# Design review of an antibody Fv against a Halanaerobiaceae ferredoxin

The starting design was an antibody Fv modelled against a loop-rich face of ferredoxin from Halanaerobiaceae. All structures and outcomes described here came from computational prediction, and none from an experiment.

Target sequence: MANPEDKFPENVRGPFFVDEGCISCGLCMEKAPYNFTFTVGDKHAIVNKQPETEEEQEQCMEALKSCPVDAIGFQ

Starting design: VH: EVQLVESGGGLVQPGGSLRLSCEASEIIISDYPMNWVRQAPGKGLEWVSIITPNGYTYYADSVKGRFTISRDNSKNTMYLQMNSLRAEDTAVYYCARHLGGGALAFWGQGTLVTVSS VL: QSVLTQPPSVSAAPGQKVTISCSGSSSNIGGHFFSWYQQLPGTAPKLLIYDASKRPSGIPDRFSGSKSGTSATLGITGLQTGDEADYYCGTLDSSSAHRVFGGGTKLTVL

Here is the predicted structure of the unmutated complex.
């Protein structure tokens, strides 16, 4: 389960976040391409846009459920 | 040019312990997820472990509880502490840094671990 | 668990082309994250293809990659004797943190 106390500071403000357990696998960007990106140098993923549509919300939830290290949270 | 150099391999009895090192140059390894990958003689590649920039660690099921990945940032060096070694752990061990998305772009030349009675 | 299947060997003459397949066994495997590695005898693996079809700097365009569903294909044209090596595909198993690799394909250039 992702820990809000460990979320990366580069996440944009909002309910979805990526925490420090991220392994830079890129799966979240496949699931929710409009909402997740890598930081410079591919060090980790972040939320760069909170979902704005029902489709994006569903994609972000799928990214959360699919993360192999449970590094994506919703608060 | 990024270089990764493994060391610490050797011959060890079953049940024994060994610590592998991976010294990096031209990158700061604490900035990237870093991996161990192994290859048994004549066999394919098997992922072993990863450490994230913030020190989170993950392991393959086959080594969980026996192997510990760690890092000393002042030496720019990653380690793999291998305990309770088994014959099936015999392999060349590589350290590797992946690109985003998991492709392993930078590899060391490997260090051989042989577990034999 | 290995979820990627490759043919154990392929061969062709110099100047010819080959393809090497990599087949995923479940929907947890695939997407654009396929990568291909060349391992020359006695050396470490070297990245040839990432994100299913992209070449790192220094890899000639006679190496190509493609994907379809849970499968990927490496293509090599203009075969040279120096291409004789083992070739591995790899990807992420989305059900775990594990990197997974195919069993490897030995390419012989005759």
């Amino acid at each position: 389960m992702a820990n809000p106390e460990d979320k990366f500071p580069e996440n944009v403000r909002g309910p979805f976040f990526v925490d420090e357990g991220c392994i830079s696998c890129g799966l979240c960007m496949e699931k929710a391409p409009y909402n997740f990106t890598f930081t410079v140098g591919d060090k980790h993923a972040i939320v760069n846009k909170q979902p704005e549509t029902e489709e994006e919300q569903e994609q972000c939830m799928e990214a959360l459920k699919s993360c192999p290290v449970d590094a994506i949270g919703f608060q | 040019e990024v270089q990764l150099v493994e060391s610490g391999g050797g011959l060890v009895q079953p049940g024994g312990s060994l610590r592998l090192s991976c010294e990096a140059s031209e990158i700061i390894i604490s900035d990237y997820p870093m991996n161990w990958v192994r290859q048994a003689p004549g066999k394919g590649l098997e992922w072993v472990s990863i450490i994230t920039p913030n020190g989170y660690t993950y392991y393959a099921d086959s080594v969980k509880g026996r192997f510990t990945i760690s890092r000393d940032n002042s030496k720019n060096t990653m380690y793999l502490q291998m305990n309770s070694l088994r014959a099936e752990d015999t392999a060349v061990y590589y350290c590797a840094r992946h690109l985003g998305g998991g492709a392993l772009a930078f590899w060391g030349q490997g260090t051989l671990v042989t577990v034999s009675s | 668990q290995s979820v990627l299947t490759q043919p154990p060997s392929v061969s062709a003459a110099p100047g010819q082309k080959v393809t090497i397949s990599c087949s995923g066994s479940s929907s947890n495997i695939g997407g654009h994250f396929f990568s291909w590695y060349q391992q020359l005898p006695g050396t470490a693996p070297k990245l040839l293809i990432y994100d299913a079809s992209k070449r790192p700097s220094g890899i000639p365009d006679r190496f190509s990659g493609s994907k379809s569903g849970t499968s990927a294909t490496l293509g090599i044209t203009g075969l040279q004797t120096g291409d004789e090596a083992d070739y591995y595909c790899g990807t992420l198993d989305s059900s775990s943190a594990h990197r997974v690799f195919g069993g490897g394909t030995k390419l012989t250039v005759l």

Numbering is sequential along each chain, not by an antibody scheme. Binder residues are marked VH or VL, and the template is the best design at each stage.

The Fv sat around the target loop running from Glu20 to Gly26. VH Pro33, Ile50 and Tyr58 packed against target Ile23, while VH His98 and Gly101 hydrogen-bonded to the backbone of target Ile23 and Ser24, respectively. VH Tyr56 reached target Asp6, and VH Asp31 formed a salt bridge with target Lys43. VL covered target Cys25, Gly26 and the helical residues Leu27 and Glu30.

## 1. VH Pro53Ile/VH Gly102Ala/VL His32Leu

The predicted affinity of this triple variant exceeded that of the starting design. In CDR-H2, VH Pro53 had made no steady contact, whereas isoleucine packed against target Phe8 and Glu20 and formed a backbone hydrogen bond with Glu20. In CDR-H3, VH Gly102 had only grazed the target, and alanine made a backbone hydrogen bond with target Ser24. In CDR-L1, VL His32 had rested on target Glu30, while leucine found a hydrophobic partner in target Leu27.

Nearby, VH Thr52 gained contact with target Gly21 and VH Asn54 with target Asp6, though the VH Asp31 salt bridge and some packing by VH Tyr56 and Tyr58 were lost. This variant alone could not apportion the credit. It became the template, with all three mutations.

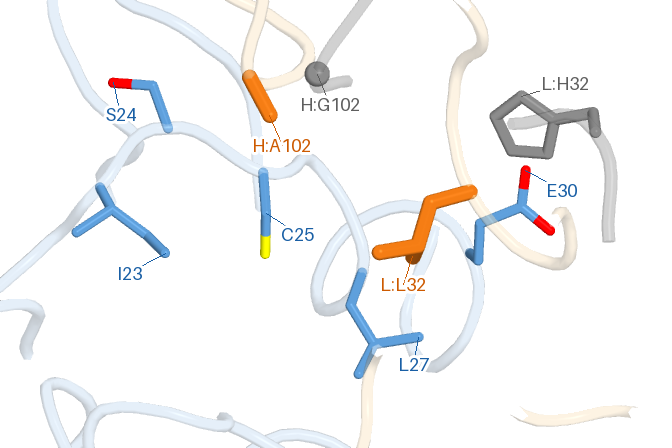
VH Gly102Ala and VL His32Leu near target Ile23, Ser24, Cys25, Leu27 and Glu30, with old side chains gray, new ones orange and target residues blue. Here and below, any dashes link polar atoms that lie close in one sampled model; some don't hold up in repeat predictions, and the text doesn't count them.

## 2. VH Asn54Ser

Serine at VH 54 was predicted to weaken binding greatly. The asparagine had packed against target Asp6 and Glu20 and hydrogen-bonded to Asp6 and the backbone of Glu20 and Gly21. The variant could not be placed reliably on the target. Serine is also polar, but it probably lacked the reach and the amide group needed to link these partners. The template was kept.

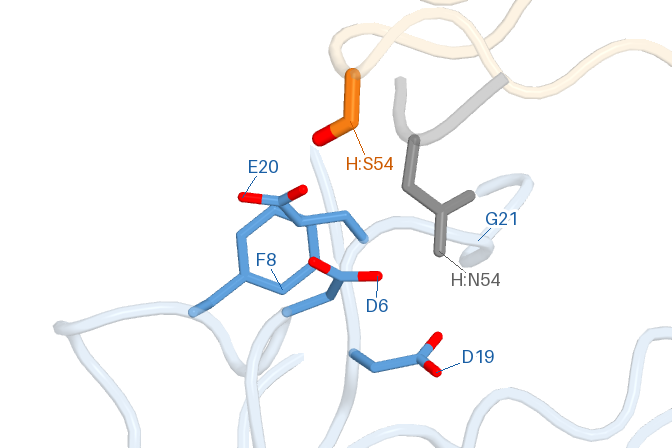
VH Asn54Ser beside target Asp6, Phe8, Asp19, Glu20 and Gly21.

## 3. VH Tyr58Arg/VH Gly101Ser/VH Ala102Val

These mutations together were expected to compromise binding severely. VH Tyr58 had packed on target Val69, and VH Gly101 and Ala102 had both made backbone hydrogen bonds with target Ser24. No dependable binding mode emerged. Branched valine may have crowded the close backbone approach, or arginine may have suited Val69 poorly, but no single mutation could be blamed. None was retained.

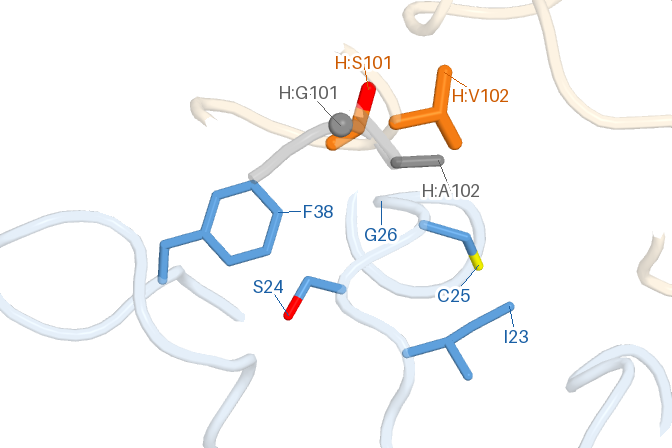
VH Gly101Ser and VH Ala102Val near target Ile23, Ser24, Cys25, Gly26 and Phe38.

## 4. VH Gly101Arg

With arginine at VH 101, the computed hold on the target was far looser. Glycine had bonded through its backbone to target Ser24, and the variant's position on the target was left uncertain. The neighbouring surface, including target Met29 and Phe38, was largely nonpolar and may have been a poor setting for a charged group. The template stood.

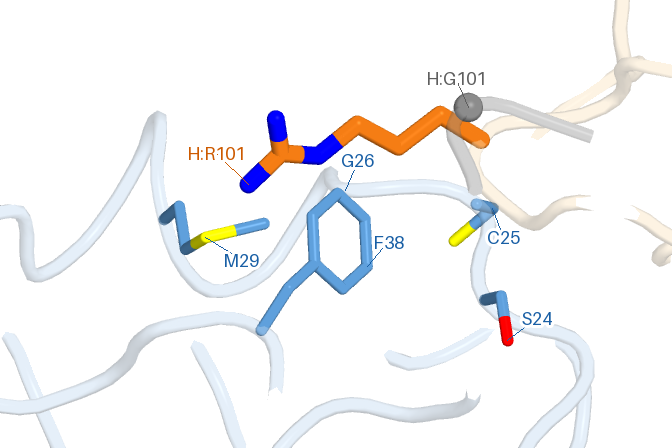
VH Gly101Arg, overlaid on the earlier design's pose, near target Ser24, Cys25, Gly26, Met29 and Phe38.

## 5. VH Thr52Val

The modelled affinity of VH Thr52Val fell far short of the template's. Valine kept threonine's packing on target Gly21 and added contact with target Ile23. However, VH Asn54 lost its hydrogen bond and packing with target Asp6, along with its bond to the Gly21 backbone. Since the two side chains are nearly the same shape, the threonine hydroxyl probably helped hold CDR-H2 in position. The mutation was dropped.

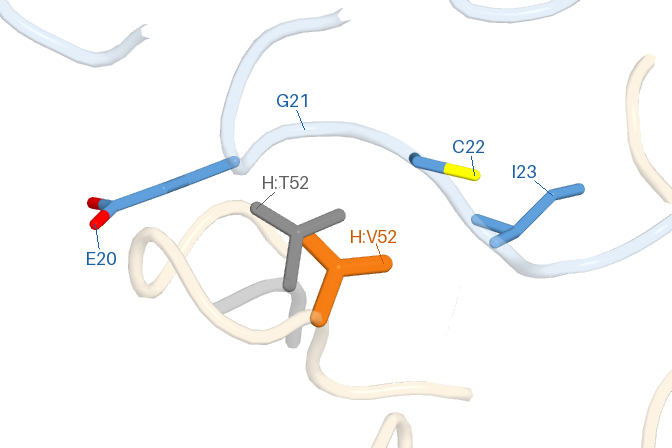
VH Thr52Val against target Glu20, Gly21, Cys22 and Ile23.

## 6. VH Ile53Pro

Restoring the original proline was predicted to make binding much weaker. VH Ile53 had packed on target Phe8 and Glu20 and bonded to the Glu20 backbone, and without it the complex had no well-defined arrangement. Proline has less hydrophobic reach, lacks a backbone NH and constrains the loop, any of which could have mattered. This reversion showed that the template depended on the isoleucine, which stayed.

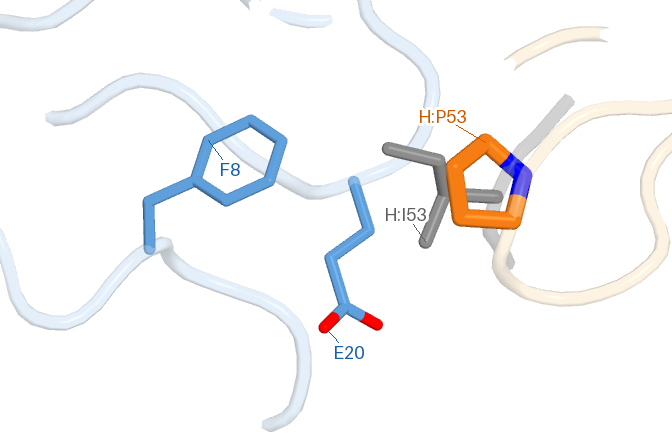
VH Ile53Pro, overlaid on the earlier design's pose, beside target Phe8 and Glu20.

## 7. VH Asn54His/VL Leu92Lys/VL Ala97Lys

This combination was expected to impair binding badly. It replaced the hydrogen-bonding VH Asn54 and put two lysines into CDR-L3, where VL Leu92 had packed on target Ile23 and Cys25 and VL Ala97 had brushed target Ile23, Pro68 and Val69. The Fv could no longer be positioned with confidence. Charges on this nonpolar patch were a plausible cause, but so was losing the asparagine. The template was unchanged.

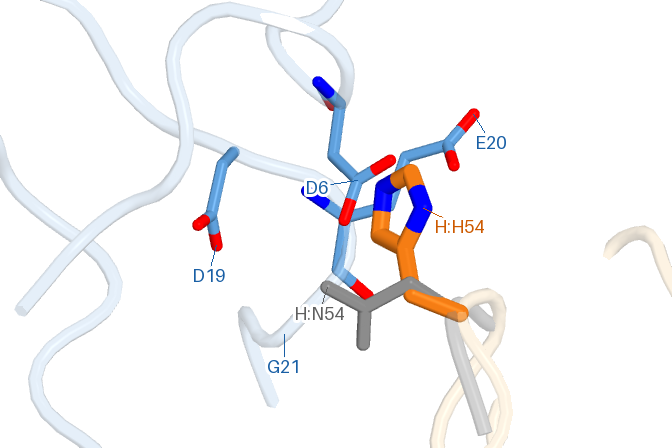
VH Asn54His, overlaid on the earlier design's pose, near target Asp6, Asp19, Glu20 and Gly21.

## 8. VH Gly101Tyr

Tyrosine at VH 101 tightened the predicted hold on the target. It preserved glycine's backbone hydrogen bond with target Ser24 and added packing against target Phe38. A close approach between two negative charges, VL Asp51 and target Asp42, also disappeared. The position evidently had room for a large side chain, and an aromatic ring seemed to suit Phe38 where arginine had not. This variant became the template.

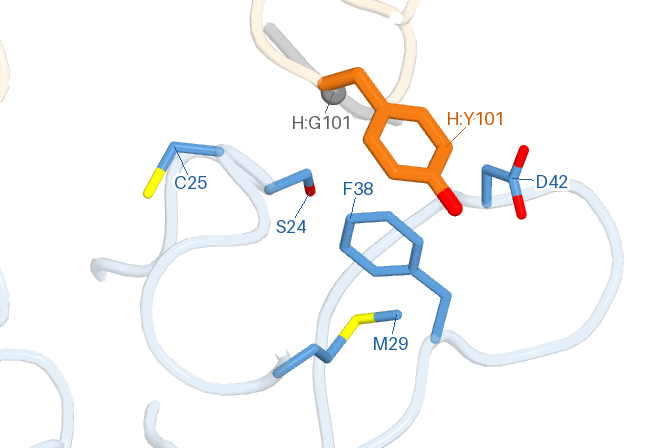
VH Gly101Tyr among target Ser24, Cys25, Met29, Phe38 and Asp42.

## 9. VL Tyr50Phe

The computed affinity of VL Tyr50Phe was about equal to the template's. Both residues at this framework position made only glancing contact with target Asp42, so the hydroxyl appeared to contribute little. Tyrosine was retained.

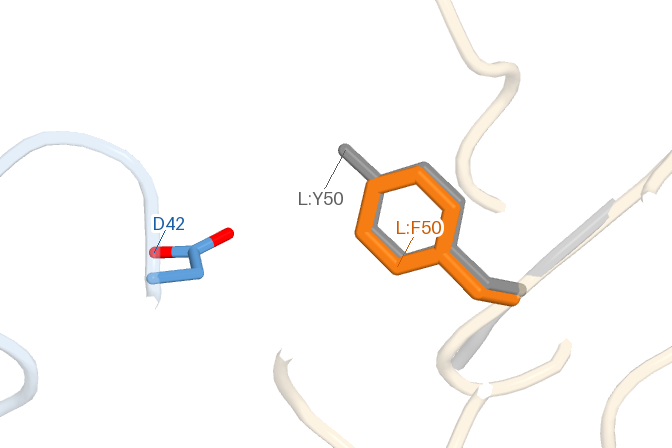
VL Tyr50Phe near target Asp42.

## 10. VL Ser96Leu

Introducing leucine at VL 96 was predicted to weaken binding. The CDR-L3 serine had lightly touched target Pro68, but leucine found no steady partner. VL Ala97 gained packing on Pro68, while VL Leu32 lost its contact with target Leu27. The extra bulk may have shifted the VL loops without burying any of its own surface. It was not carried forward.

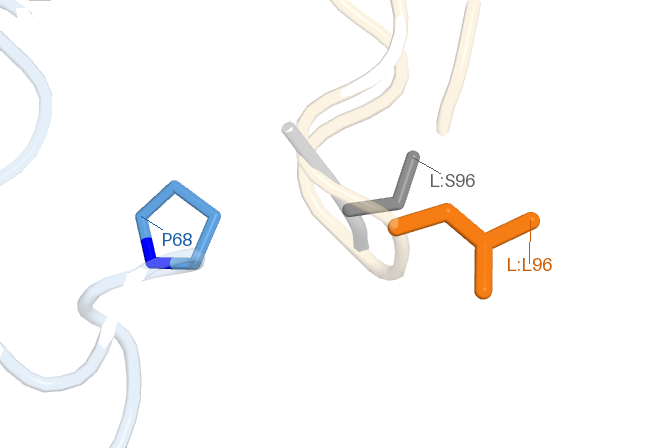
VL Ser96Leu near target Pro68.

## 11. VH His98Gln

Glutamine at VH 98 was expected to compromise binding heavily. The CDR-H3 histidine had both packed on target Ile23 and hydrogen-bonded to its backbone, and the variant yielded no trustworthy complex. Glutamine can form similar hydrogen bonds, so the flat, rigid ring probably mattered as well. Histidine stayed.

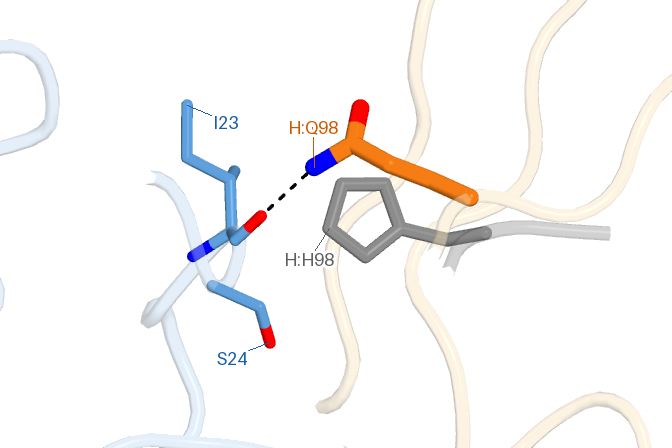
VH His98Gln beside target Ile23 and Ser24.

## 12. VH Leu99Asp

With aspartate at VH 99, the modelled hold on the target was tighter. Leucine had skimmed target Ser24, Gly41 and Asp42, and aspartate just as lightly touched target Ser24 and Lys43. Around it, VH Tyr101 gained packing on target Asp42 but lost its backbone bond to Ser24, and VL Phe33 gained packing on target Phe38.

A polar residue may have suited this lightly contacting position, with some attraction to Lys43, although no salt bridge appeared. The direct contacts did not fully explain the gain. The variant became the template.

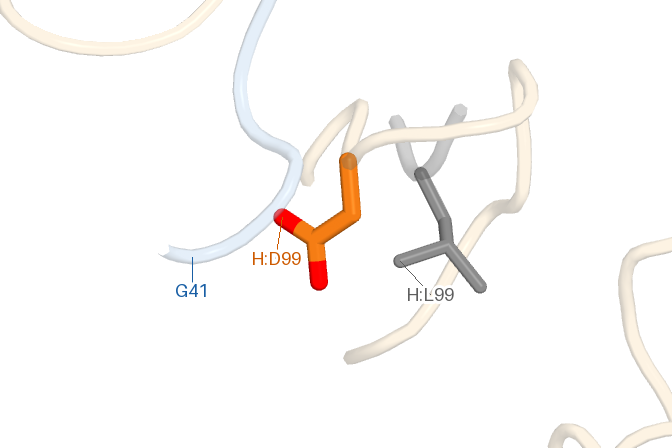
VH Leu99Asp near target Gly41.

## 13. VH Thr52Leu

The predicted affinity of VH Thr52Leu trailed the template's by a wide margin. Threonine had fitted against target Gly21, and the leucine variant had no reliable placement. Like valine, leucine removed the hydroxyl, and it also added bulk close to the target backbone. Both results pointed to a need for a small polar residue, and threonine was kept.

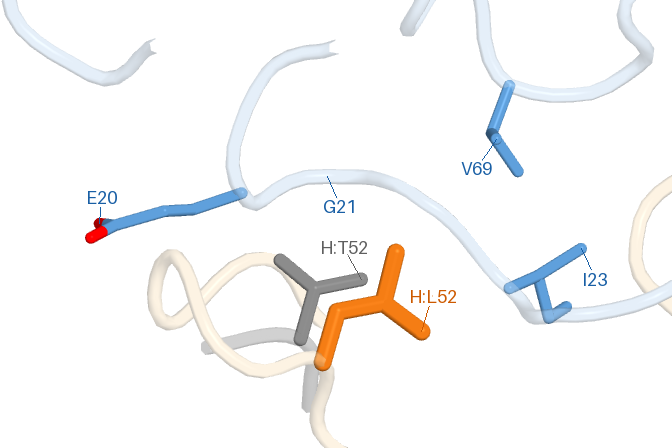
VH Thr52Leu near target Glu20, Gly21, Ile23 and Val69.

## 14. VH Tyr101Arg

Arginine in place of VH Tyr101 was predicted to weaken binding sharply. The ring had packed on target Phe38 and Asp42, and its replacement left the binding mode unresolved. Although Asp42 offered an opposite charge, arginine had now fared poorly here in two templates, suggesting that the site preferred aromatic packing to a flexible cation. The template was retained.

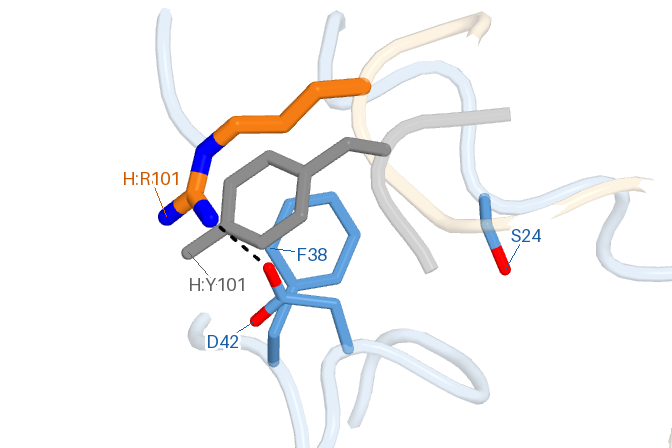
VH Tyr101Arg near target Ser24, Phe38 and Asp42.

## 15. VH Tyr56Arg

Arginine at VH 56 was expected to improve binding. By this stage the CDR-H2 tyrosine had no steady contact with the target. Arginine formed a salt bridge with target Asp19 and hydrogen bonds to the backbone of target Met1, Val69 and Asp70, while VH Tyr32 lost its packing on target Lys43. Unlike VH 101, this position apparently offered the guanidinium group both a countercharge and several backbone acceptors. The variant became the template.

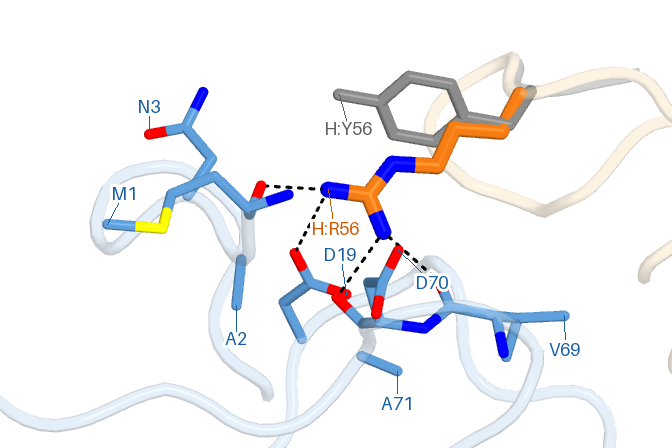
VH Tyr56Arg among target Met1, Ala2, Asn3, Asp19, Val69, Asp70 and Ala71.

## 16. VH Thr52Glu/VH Asn54Phe/VL Ser94Asn

These mutations left the computed hold on the target much looser. VH Thr52 had packed on target Gly21, VH Asn54 had bonded to target Asp6, Glu20 and Gly21, and VL Ser94 had only grazed target Leu27 and Pro68. No convincing complex was obtained. Glutamate brought negative charge toward an acidic loop, and phenylalanine removed the side-chain hydrogen bonding, so the VH changes were the likelier causes, though neither was isolated. The template stood.

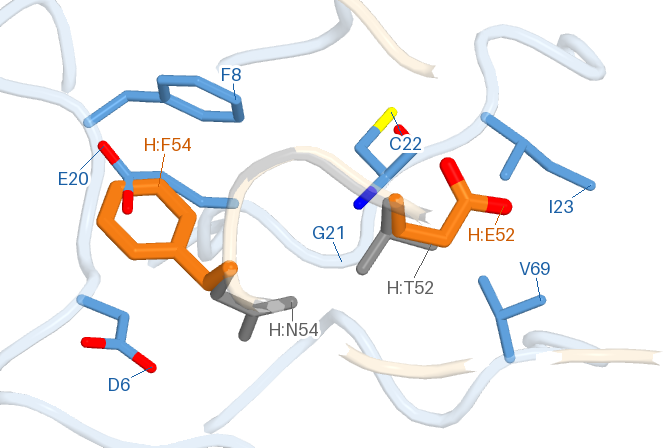
VH Asn54Phe and VH Thr52Glu, overlaid on the earlier design's pose, near target Asp6, Phe8, Glu20, Gly21, Cys22, Ile23 and Val69.

## The final design and what the target favored

The best design was variant 15, carrying VH Pro53Ile/Tyr56Arg/Leu99Asp/Gly101Tyr/Gly102Ala and VL His32Leu. Its predicted binding was far better than that of the starting design, and its interface was modelled with confidence.

Final design: VH: EVQLVESGGGLVQPGGSLRLSCEASEIIISDYPMNWVRQAPGKGLEWVSIITINGRTYYADSVKGRFTISRDNSKNTMYLQMNSLRAEDTAVYYCARHDGYAALAFWGQGTLVTVSS VL: QSVLTQPPSVSAAPGQKVTISCSGSSSNIGGLFFSWYQQLPGTAPKLLIYDASKRPSGIPDRFSGSKSGTSATLGITGLQTGDEADYYCGTLDSSSAHRVFGGGTKLTVL

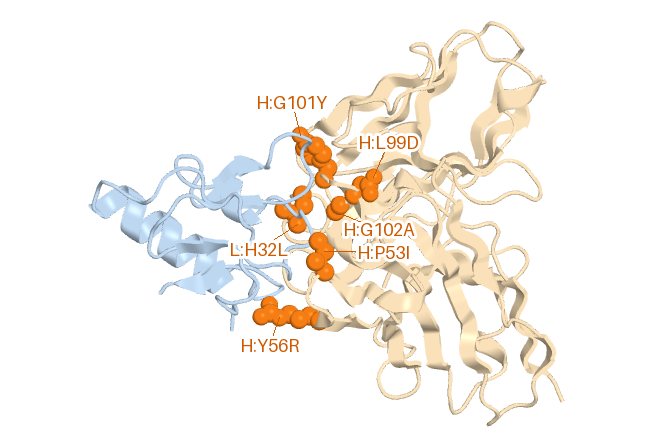
The final complex, with the target pale blue, the binder pale orange and side chains that differ from the start shown as orange spheres.

The predictions favored a binder that followed the backbone of the target loop from Glu20 to Ser24. In CDR-H2, this meant small, polar VH Thr52 against target Gly21, hydrophobic VH Ile53 against Phe8 and Glu20, and the amide of VH Asn54 by Asp6 and the loop backbone. In CDR-H3, VH His98 gripped target Ile23 and small VH Ala102 bonded to the Ser24 backbone.

Around that core, the predictions favored arginine at VH 56 for target Asp19, aspartate at VH 99 near target Lys43, and tyrosine at VH 101, which finally packed on target Phe38 and hydrogen-bonded to Asp42. Nonpolar contacts completed the interface: VH Tyr58 on target Val69, VL Leu32 on Leu27, VL Phe33 on Cys25, Gly26 and Phe38, VL Leu92 on Ile23 and Cys25, and VL Ala97 on Pro68.

They disfavored proline at VH 53, arginine at VH 101, leucine at VL 96, and even conservative replacements of VH Thr52, Asn54 and His98. Despite the target's many acidic residues, added positive charge was favored only where it met both a carboxylate and backbone hydrogen-bond partners.